Researcher: The target is an inositol polyphosphate-related phosphatase domain-containing protein. What is its binding site like?

Modeller: It is mostly loops, with a few helical residues, and offers both hydrophobic and charged surfaces. Every structure and outcome we discuss is computed, and none is measured.

Researcher: The target sequence is: MRLIGRLAVATAAALTLCATGTTSGTTPAVADAGTRQATSGTFNVLTYNVAGLPEGLSSSHPAKNTPLISPRLGAYDIVNVQEDFNYHAALYAGDDHPYRTPTSGPAVFGDGLNTLSDLPYDGFERVKWKRCNGTDCLTPKGFTFARVRLAEGAYLDLYNLHPNAGTTDADLAARRANITQLSDYMAAHSTGNAVLVMGDTNTRYTRTADNIRDLATRNGLTDAWVDLVRGGSAPPAGSDALVCDPDNVTDTCEVVDKVLYRSGPRLSLTATRYHNAHTAFLDGDGKPLSDHYPHTVDFSWRQ

The starting minibinder, our first working design, is: MTPEEEAKEVIPILRAYGINTLEEFEELRAGLRSKKEFISEDAENDESDKDKQEILKIIRQFYEENEDEDEQ

Structure prediction before any mutation:
């Protein structure tokens, strides 16, 4: 019972050059019209903290690494970056996404948040956190909002974020306040809409003092990693951290960079694949291009 | 960019942040590092990252050579 529809097919390709065949060419205008009328489709996303604080302050090497990151972003239909501070020009130089948010400036002036998209968006806003602690107060960090159009009548509310980092009591309190602020904004501005939240949350499910669960529960969000890798059950609060092995990075570890989503009543949104894209963002010596892990998720959608 | 070119661009940025002494530079770096979790010590103090070590050396030398000027 071991030959179930598998053929050893030696296909002798009969190479017939048909000089009378009509080559079907799709024009950009036809593709644009088809996309606007689509009732279902797929897209993939990336969230990546690119560690673009000034050299000497960054825990990475952004002058060297940012030019190497830039051309790799084109593999993803929607990209959220964090810490896009002092190397923004290099980050955008090798990227050809048609819809890109303008920089808010270097670390003292900007929030470090940008979105690069193959899909059009409207209503782009930057919202500053009301609370920070310590060196996180060096920059006006926050979150961003945009409404992405997948097709005519198919809209997705997209959030990018970078809450307060660190694990002192004051850091944890500021980060909880940041997550609550985003939760309040989303409840007020995304009611009845499909939502995608992706960024550096600085949270872990295993850390009792983090409130990422409250964001997800209040707003009906599914974490793609929890759903697709953990069988739908987040790691228990207070359990040991599920730290990545830097010598063997897989999809099974928990990182602070997250992708959360929900459907709306008019748009079904399904995560179909989660991947820690670490190996796609290494330099020529195999060193990571950032101190954060890039995360990618494939989505399907239906109106 | 070379390490020298990078340090030349970064130093004015640090000065604009109010970092005027070597001690202030090292305290800012220590504060930022203290917020990182689960980072290997090799990544933070990687002696094999020659370009980063050269950039840091140039920045430190700048502050050492100009520390007295900043006390005016």
């Amino acid at each position: 019972m071991r030959l179930i529809g598998r053929l050893a097919v030696a296909t002798a390709a009969a190479l017939t050059l048909c000089a009378t065949g009509t080559t079907s060419g799709t024009t950009p205008a036809v593709a644009d019209a088809g996309t606007r009328q689509a009732t279902s489709g797929t897209f993939n996303v990336l969230t990546y903290n690119v560690a673009g604080l000034p050299e000497g302050l960054s825990s990475s090497h952004p002058a060297k690494n940012t030019p190497l990151i830039s051309p790799r972003l084109g593999a993803y239909d929607i990209v959220n970056v964090q810490e896009d501070f002092n190397y923004h020009a290099a980050l955008y130089a090798g990227d050809d996404h048609p819809y890109r948010t303008p920089t808010s400036g270097p670390a003292v002036f900007g929030d470090g948040l940008n979105t690069l998209s193959d899909l059009p968006y409207d209503g782009f806003e930057r919202v500053k956190w009301k609370r920070c602690n310590g060196t996180d107060c060096l920059t006006p960090k926050g979150f961003t909002f945009a409404r992405v159009r997948l097709a005519e009548g198919a809209y997705l509310d997209l959030y990018n974020l970078h809450p307060n980092a660190g694990t002192t009591d004051a850091d944890l309190a500021a980060r909880r306040a940041n997550i609550t602020q985003l939760s309040d904004y989303m409840a007020a501005h995304s009611t009845g809409n499909a939502v995608l939240v992706m960024g550096d949350t600085n949270t872990r499910y295993t850390r009792t003092a983090d409130n990422i669960r409250d964001l997800a529960t209040r707003n009906g969000l599914t974490d793609a990693w929890v759903d697709l890798v953990r069988g739908g059950s987040a790691p228990p609060a207070g359990s040991d951290a599920l730290v990545c092995d830097p010598d063997n990075v897989t999809d099974t570890c928990e990182v602070v960079d997250k992708v959360l989503y929900r459907s709306g009543p008019r748009l079904s949104l399904t995560a179909t694949r989660y991947h820690n894209a670490h190996t796609a963002f290494l330099d020529g010596d195999g060193k990571p291009l950032s101190d954060h892990y890039p995360h990618t998720v494939d989505f399907s959608w239906r109106q | 960019m070379t390490p020298e070119e990078e340090a030349k661009e970064v130093i004015p940025i640090l000065r604009a942040y109010g970092i005027n002494t070597l001690e202030e530079f090292e305290e800012l770096r220590a504060g930022l590092r203290s917020k990182k979790e689960f980072i290997s010590e090799d990544a933070e103090n990687d002696e094999s990252d020659k370009d980063k070590q050269e950039i840091l050396k140039i920045i430190r030398q700048f502050y050492e050579e100009n520390e007295d000027e900043d006390e005016q």

The first step replaces binder Arg29 to Gln, Leu32 to His and Lys52 to Gln. Arg29 hydrogen-bonds to the target's Gly56 backbone, Leu32 rests against its Leu57 and Thr135, and Lys52 bonds to its Ser58 and Ser60 backbone beside His61. What is the net effect?

Modeller: A large predicted loss in binding. The binder cannot be placed reliably. Disturbing several contacts with one target loop may be responsible, but no single replacement can be blamed.

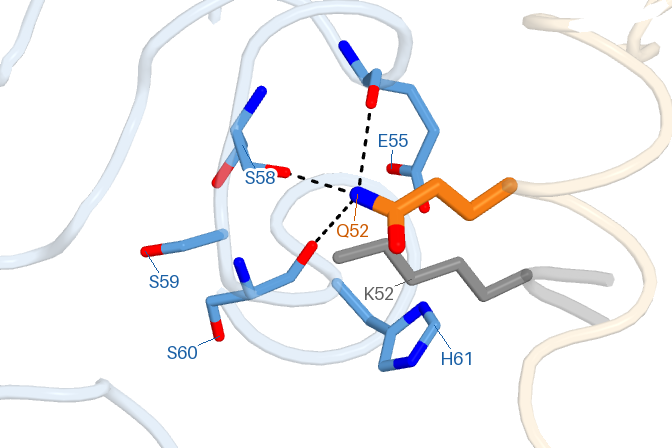
Lys52 to Gln near target Glu55, Ser58, Ser60 and His61, with the old side chain gray, the new one orange and target residues blue. Only one of the repeated predictions is pictured each time, with dashes for its possible hydrogen bonds; the text follows the consensus of the predictions, so the two can differ.

Researcher: Next come Tyr17 to Met, Leu28 to Glu and Gly31 to Glu. Tyr17, in the first helix, meets target Leu57, Ala107, Val108 and Leu138. In the second helix, Leu28 touches target Leu57 and Gly31 grazes Thr135. Does this weaken the interaction?

Modeller: No, it is predicted to tighten, and this becomes the working design. Met17 keeps those hydrophobic partners. Glu28 hydrogen-bonds to target Thr135 and touches Leu138, while Glu31 lies against Gly134 and Thr135, bonding to the latter's backbone. Binder Ile19 and Phe25 also reach target Leu57. The added bonds and packing probably help, though the credit belongs to the set.

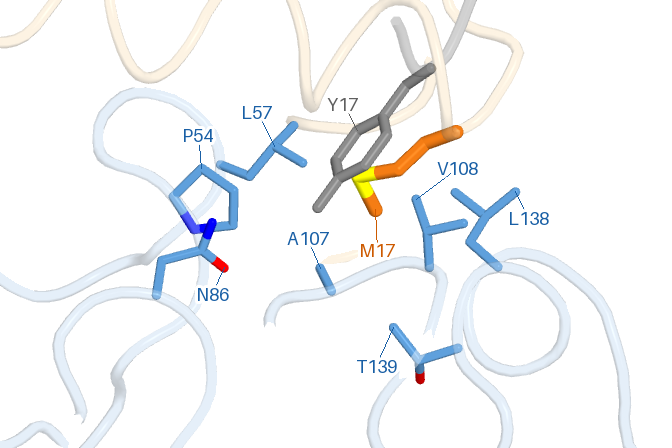
Tyr17 to Met among target Leu57, Ala107, Val108 and Leu138.

Researcher: Does Glu31 to Val, at that contact with target Gly134 and Thr135, impair binding?

Modeller: Yes, predicted binding is impaired. Valine only brushes target Thr135. Its short, nonpolar side chain cannot accept a hydrogen bond, which suggests that glutamate's reach and carboxylate matter here.

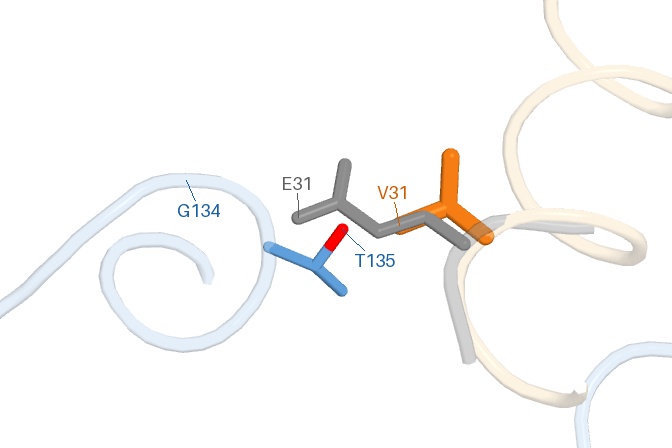
Glu31 to Val beside target Gly134 and Thr135.

Researcher: Take Ala16 to Ile, Glu31 to Tyr and Glu44 to Ser. Ala16 grazes target Val108, Glu31 holds Thr135, and the loop residue Glu44 skims Ser59. What is the net effect?

Modeller: A large loss in modelled binding. Ile16 meets target Val108 and Phe109, and Ser44 bonds to the Ser59 backbone. However, Tyr31 touches Thr135 without the hydrogen bond, and binder Met17 and Glu28 lose target Leu138. Those losses may outweigh the additions.

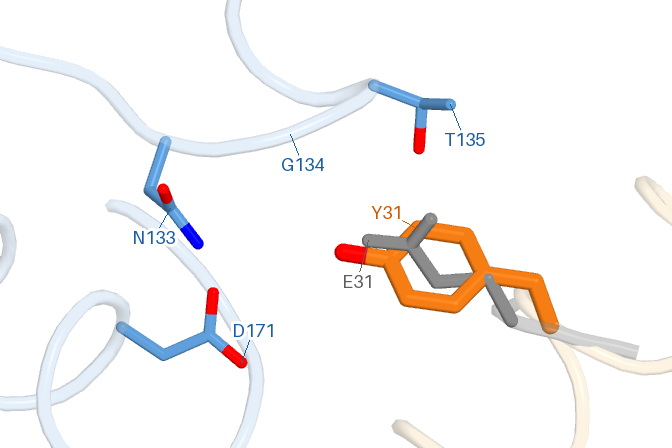
Glu31 to Tyr near target Gly134, Thr135 and Asp171.

Researcher: Now Lys35 to Trp, Lys36 to Ile and Lys52 to Asn. Lys35, ending the second helix, forms salt bridges with target Asp136 and Asp171. Lys36 pairs with target Glu83 and Asp291, and Lys52 with Glu55, alongside its backbone bonds. Is the interaction weakened?

Modeller: Yes, severely in the prediction, and no dependable pose emerges. Stripping positive charges from an acidic surface is a plausible cause, though the individual effects are inseparable.

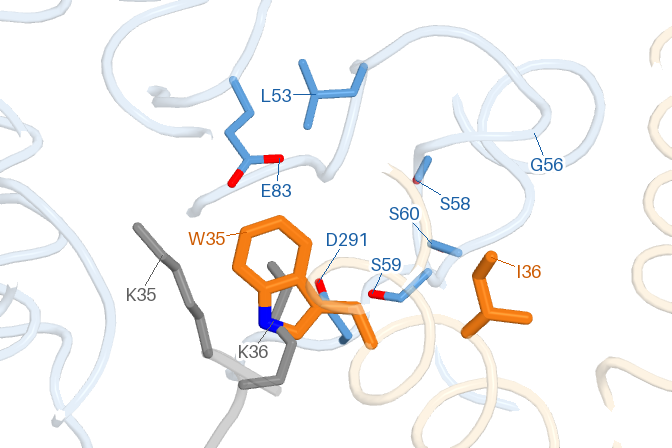
Lys35 to Trp and Lys36 to Ile, overlaid near target Ser59, Glu83 and Asp291.

Researcher: Consider Glu31 to Pro, Leu32 to Arg and Glu44 to Arg. Glu31 bonds to target Thr135, Leu32 nestles against Leu53, Leu57 and Thr135, and Glu44 skims Ser59. Is binding impaired?

Modeller: Yes, predicted binding falls sharply and the pose shifts. Pro31 has no lasting contact, Arg32 only grazes target Thr135, and Arg44 meets Leu57 and Ser58. Proline may distort the helix, and arginine probably suits leucine's hydrophobic surroundings poorly.

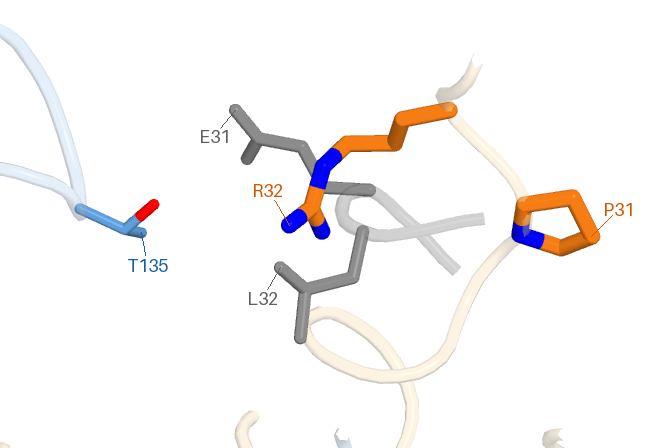
Leu32 to Arg and Glu31 to Pro, overlaid beside target Thr135.

Researcher: Leu14, in the first helix, sits against target Leu57. What is the net effect of Leu14 to Ala?

Modeller: A net loss in predicted binding. Alanine makes no stable contact, and binder Met17, Glu28 and Leu32 each lose a target partner. Leucine's bulk seems to support the whole hydrophobic cluster.

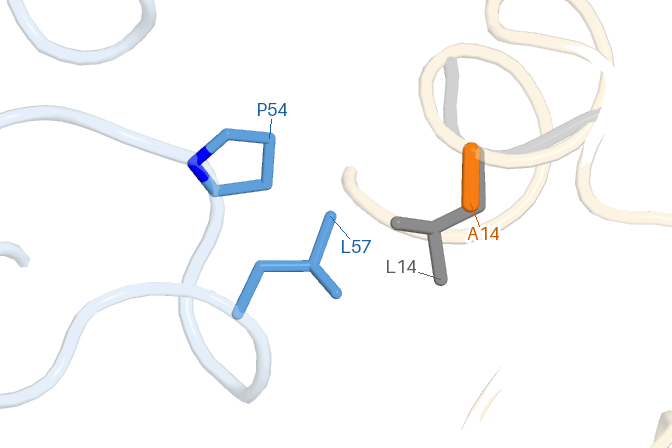
Leu14 to Ala near target Pro54 and Leu57.

Researcher: Met17 touches target Leu57, Ala107, Val108 and Leu138. Does Met17 to Phe weaken the interaction?

Modeller: Yes, the modelled interaction weakens. Phe17 retains the others but loses target Leu57, as does binder Phe25. Flexible methionine probably fits this space better than a rigid ring, as the earlier replacement of tyrosine also suggests.

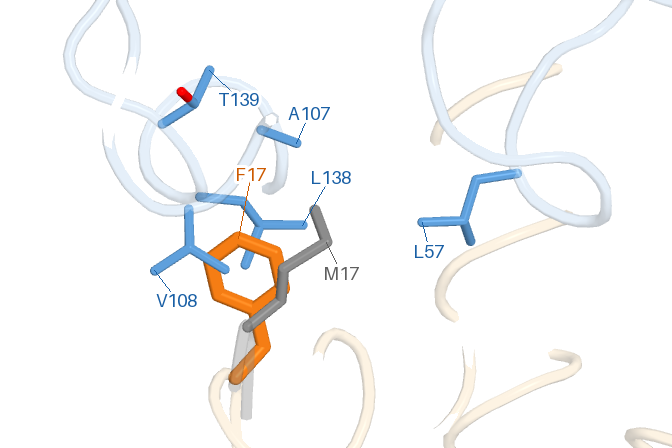
Met17 to Phe among target Leu57, Ala107, Val108 and Leu138.

Researcher: Besides bridging target Asp136 and Asp171, Lys35 bonds to the Asn133 backbone and lies along Ala165 and Gly166. Does Lys35 to Ser impair binding?

Modeller: Yes, the predicted impairment is large. Serine holds none of these contacts, and binder Glu31 also lets go of target Gly134 and Thr135. This single replacement points to lysine as an anchor, probably because it has both the length and the charge to engage the aspartates.

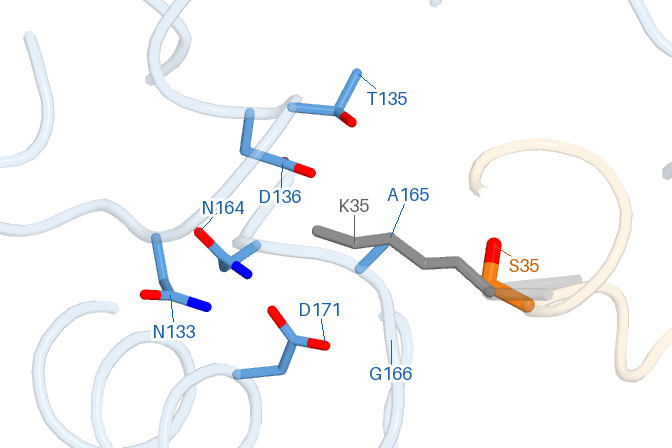
Lys35 to Ser near target Asn133, Asp136, Ala165, Gly166 and Asp171.

Researcher: Leu56, in the third helix, touches target Gly56. What is the net effect of Leu56 to Asn?

Modeller: Essentially none is predicted, so leucine stays. Asparagine only skims the glycine, suggesting that this contact contributes little.

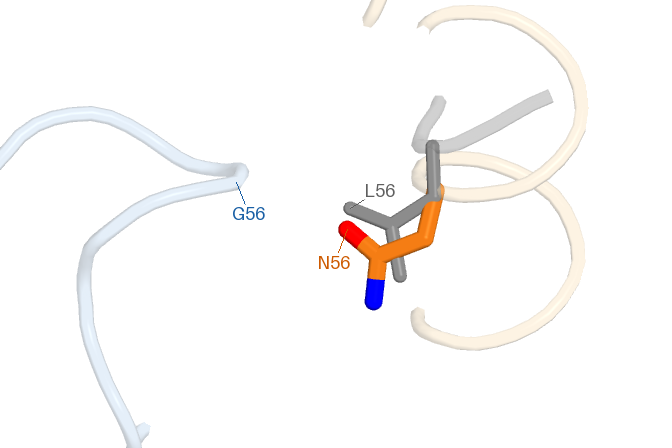
Leu56 to Asn beside target Gly56.

Researcher: The loop residue Phe38 lightly brushes target Val256, Asp291, His292 and Tyr293. Does Phe38 to Pro weaken the interaction?

Modeller: No, it is essentially unaffected in the prediction, and phenylalanine stays. Proline makes no persistent contact, so the ring's glancing touches were probably worth little.

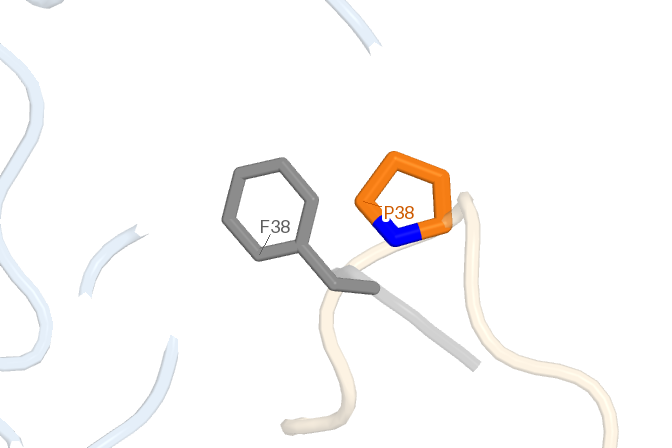
Phe38 to Pro in overlay, with no target residue near enough to draw.

Researcher: Next are Lys35 to Pro, Ala43 to Ser and Leu56 to Glu. Lys35 bridges target Asp136 and Asp171, Ala43 touches Asp291, and Leu56 touches Gly56. Is binding impaired?

Modeller: Yes, heavily in the prediction, with no trustworthy placement of the binder. Losing Lys35 could be enough, given the serine result, but the other replacements may contribute.

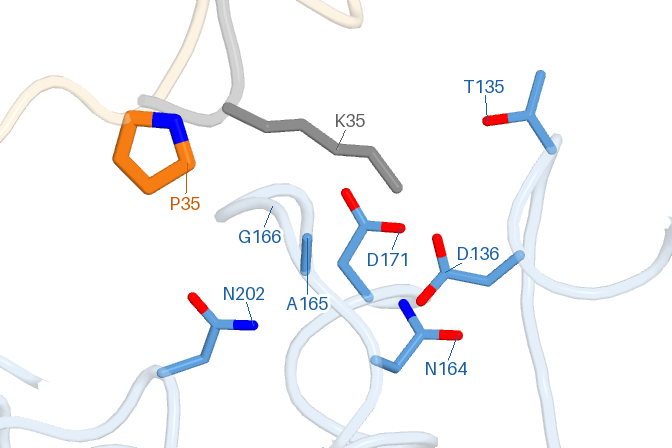
Lys35 to Pro near target Asp136, Ala165, Gly166 and Asp171.

Researcher: What is the net effect of Ala43 to Ile alone, where the binder's loop meets target Asp291?

Modeller: No appreciable predicted effect, so alanine stays. Isoleucine adds target Ser60 and Pro288, but this largely polar surface seems to offer little reward for hydrophobic bulk.

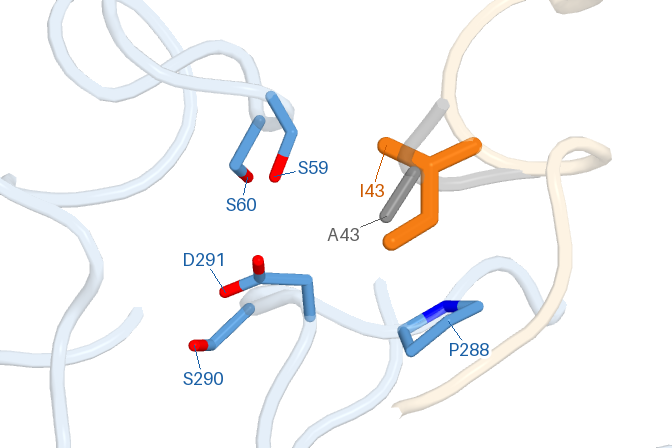
Ala43 to Ile near target Ser60, Pro288 and Asp291.

Researcher: Take Glu31 to Gly, Asp42 to Glu and Glu44 to Leu. Glu31 bonds to target Thr135, while Asp42 grazes Pro288 and Glu44 grazes Ser59. Does the interaction weaken?

Modeller: Yes, it is predicted to weaken. Leu44 settles against target Ser59, Pro288 and Asp291, but Gly31 and Glu42 keep no regular contact. Binder Leu32 also loses target Leu53 and Thr135. Removing Glu31 is a likely contributor, consistent with the valine result.

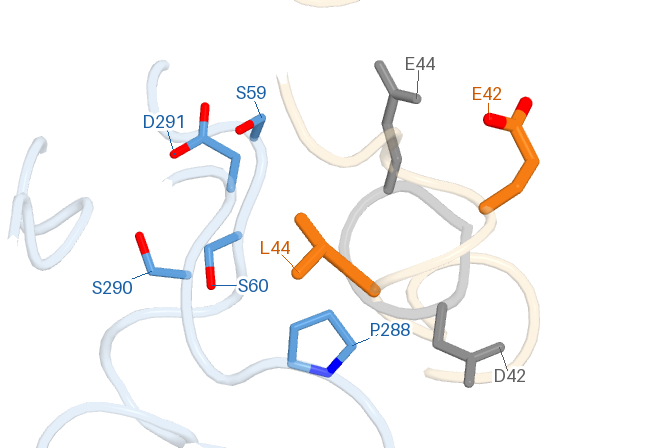
Glu44 to Leu and Asp42 to Glu, overlaid near target Ser59, Pro288 and Asp291.

Researcher: The loop residue Asp49 rests against target His61 and forms a salt bridge with Lys64. Does Asp49 to Gln impair binding?

Modeller: No, it improves predicted binding and joins the working design. Gln49 keeps target His61 but gives up the salt bridge, and binder Leu56 loses target Gly56. The contacts do not explain the gain.

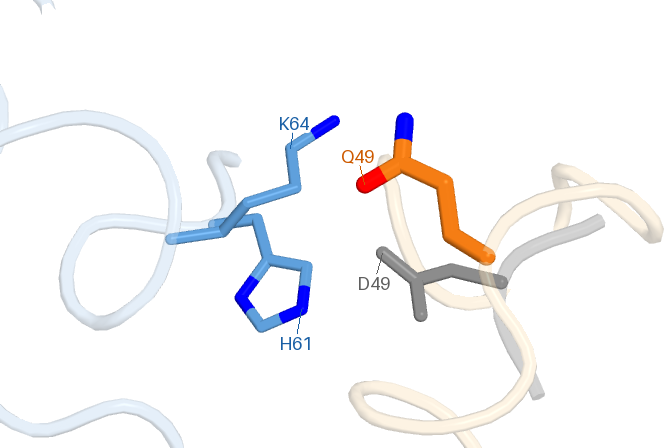
Asp49 to Gln beside target His61 and Lys64.

Researcher: In this working design, Lys36 only brushes target Ser59 and Asp291. What is the net effect of Lys36 to Arg?

Modeller: A net loss in computed binding. Arginine forms a salt bridge with target Asp291, but binder Asp42 and Ala43 lose target Ser59, including a bond between backbones. The larger side chain may gain its partner at the expense of the loop's fit.

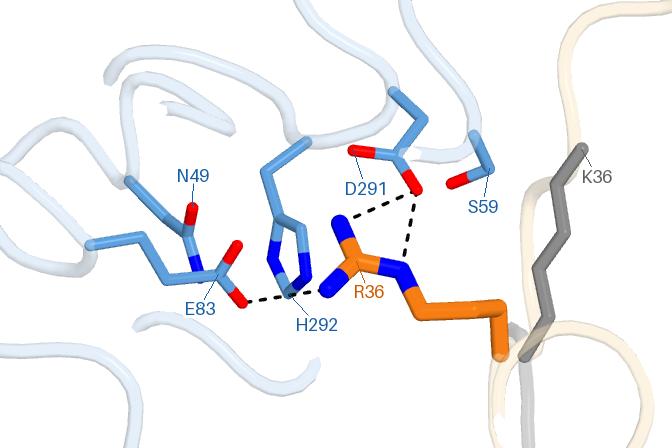
Lys36 to Arg near target Ser59, Glu83 and Asp291.

Researcher: Consider Val10 to Thr, Arg33 to Phe and Glu37 to Gly. Val10 touches target Pro54, Arg33 bonds to the Leu57 and Ser58 backbone, and Glu37 pairs with Arg204 and Arg207. Is the interaction weakened?

Modeller: Yes, greatly in the prediction. Thr10 keeps target Pro54, Phe33 lies against Ser58 and Ser59, and Gly37 makes a backbone bond to Asp291. Losing Arg33's hydrogen bonds and Glu37's salt bridges probably outweighs this, although their shares are unknown.

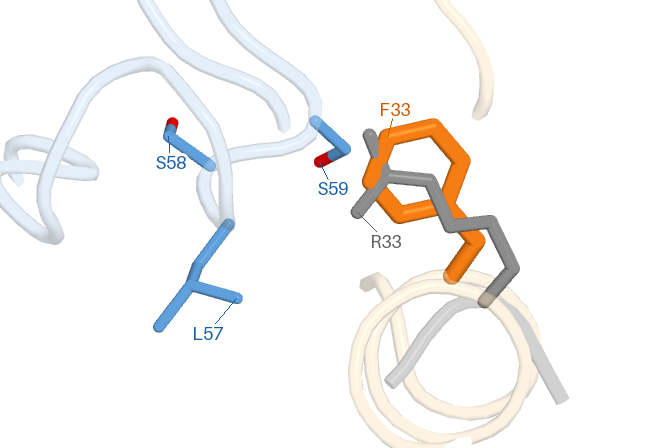
Arg33 to Phe beside target Leu57, Ser58 and Ser59.

Researcher: Which design is best overall?

Modeller: The one carrying Tyr17 to Met, Leu28 to Glu, Gly31 to Glu and Asp49 to Gln. It is predicted to bind far better than the start, with a confidently modelled interface.

Its sequence is: MTPEEEAKEVIPILRAMGINTLEEFEEERAELRSKKEFISEDAENDESQKDKQEILKIIRQFYEENEDEDEQ

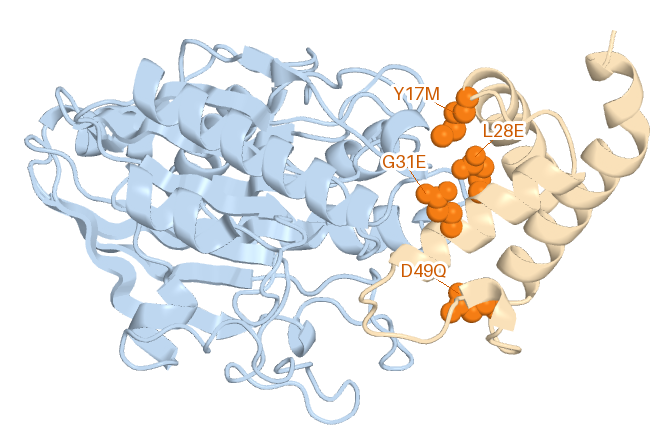
The final complex, with the target pale blue, the binder pale orange and the side chains that differ from the start as orange spheres.

Researcher: What does this target want from a binder?

Modeller: The predictions favor a snug hydrophobic cluster around target Leu57, with leucine at binder position 14 and flexible methionine at 17. They also favor Lys35 reaching target Asp136 and Asp171, and Glu31 bonding to the Thr135 backbone. Neutral glutamine is preferred to aspartate at binder position 49.

Binder Glu28, Arg29, Leu32, Arg33, Glu37 and Lys52 look worth keeping, though they were changed only in groups. Arg29, Arg33 and Lys52 donate hydrogen bonds to the target's backbone between Glu55 and Ser60, while Glu37 complements its Arg204 and Arg207. Binder positions 38, 43 and 56 tolerate the single replacements tried.

The predictions argue against shrinking binder Leu14 or Lys35, putting a rigid ring at 17, or losing the carboxylate at 31. They also disfavor arginine at 36, where a new salt bridge comes with the loss of neighbouring contacts.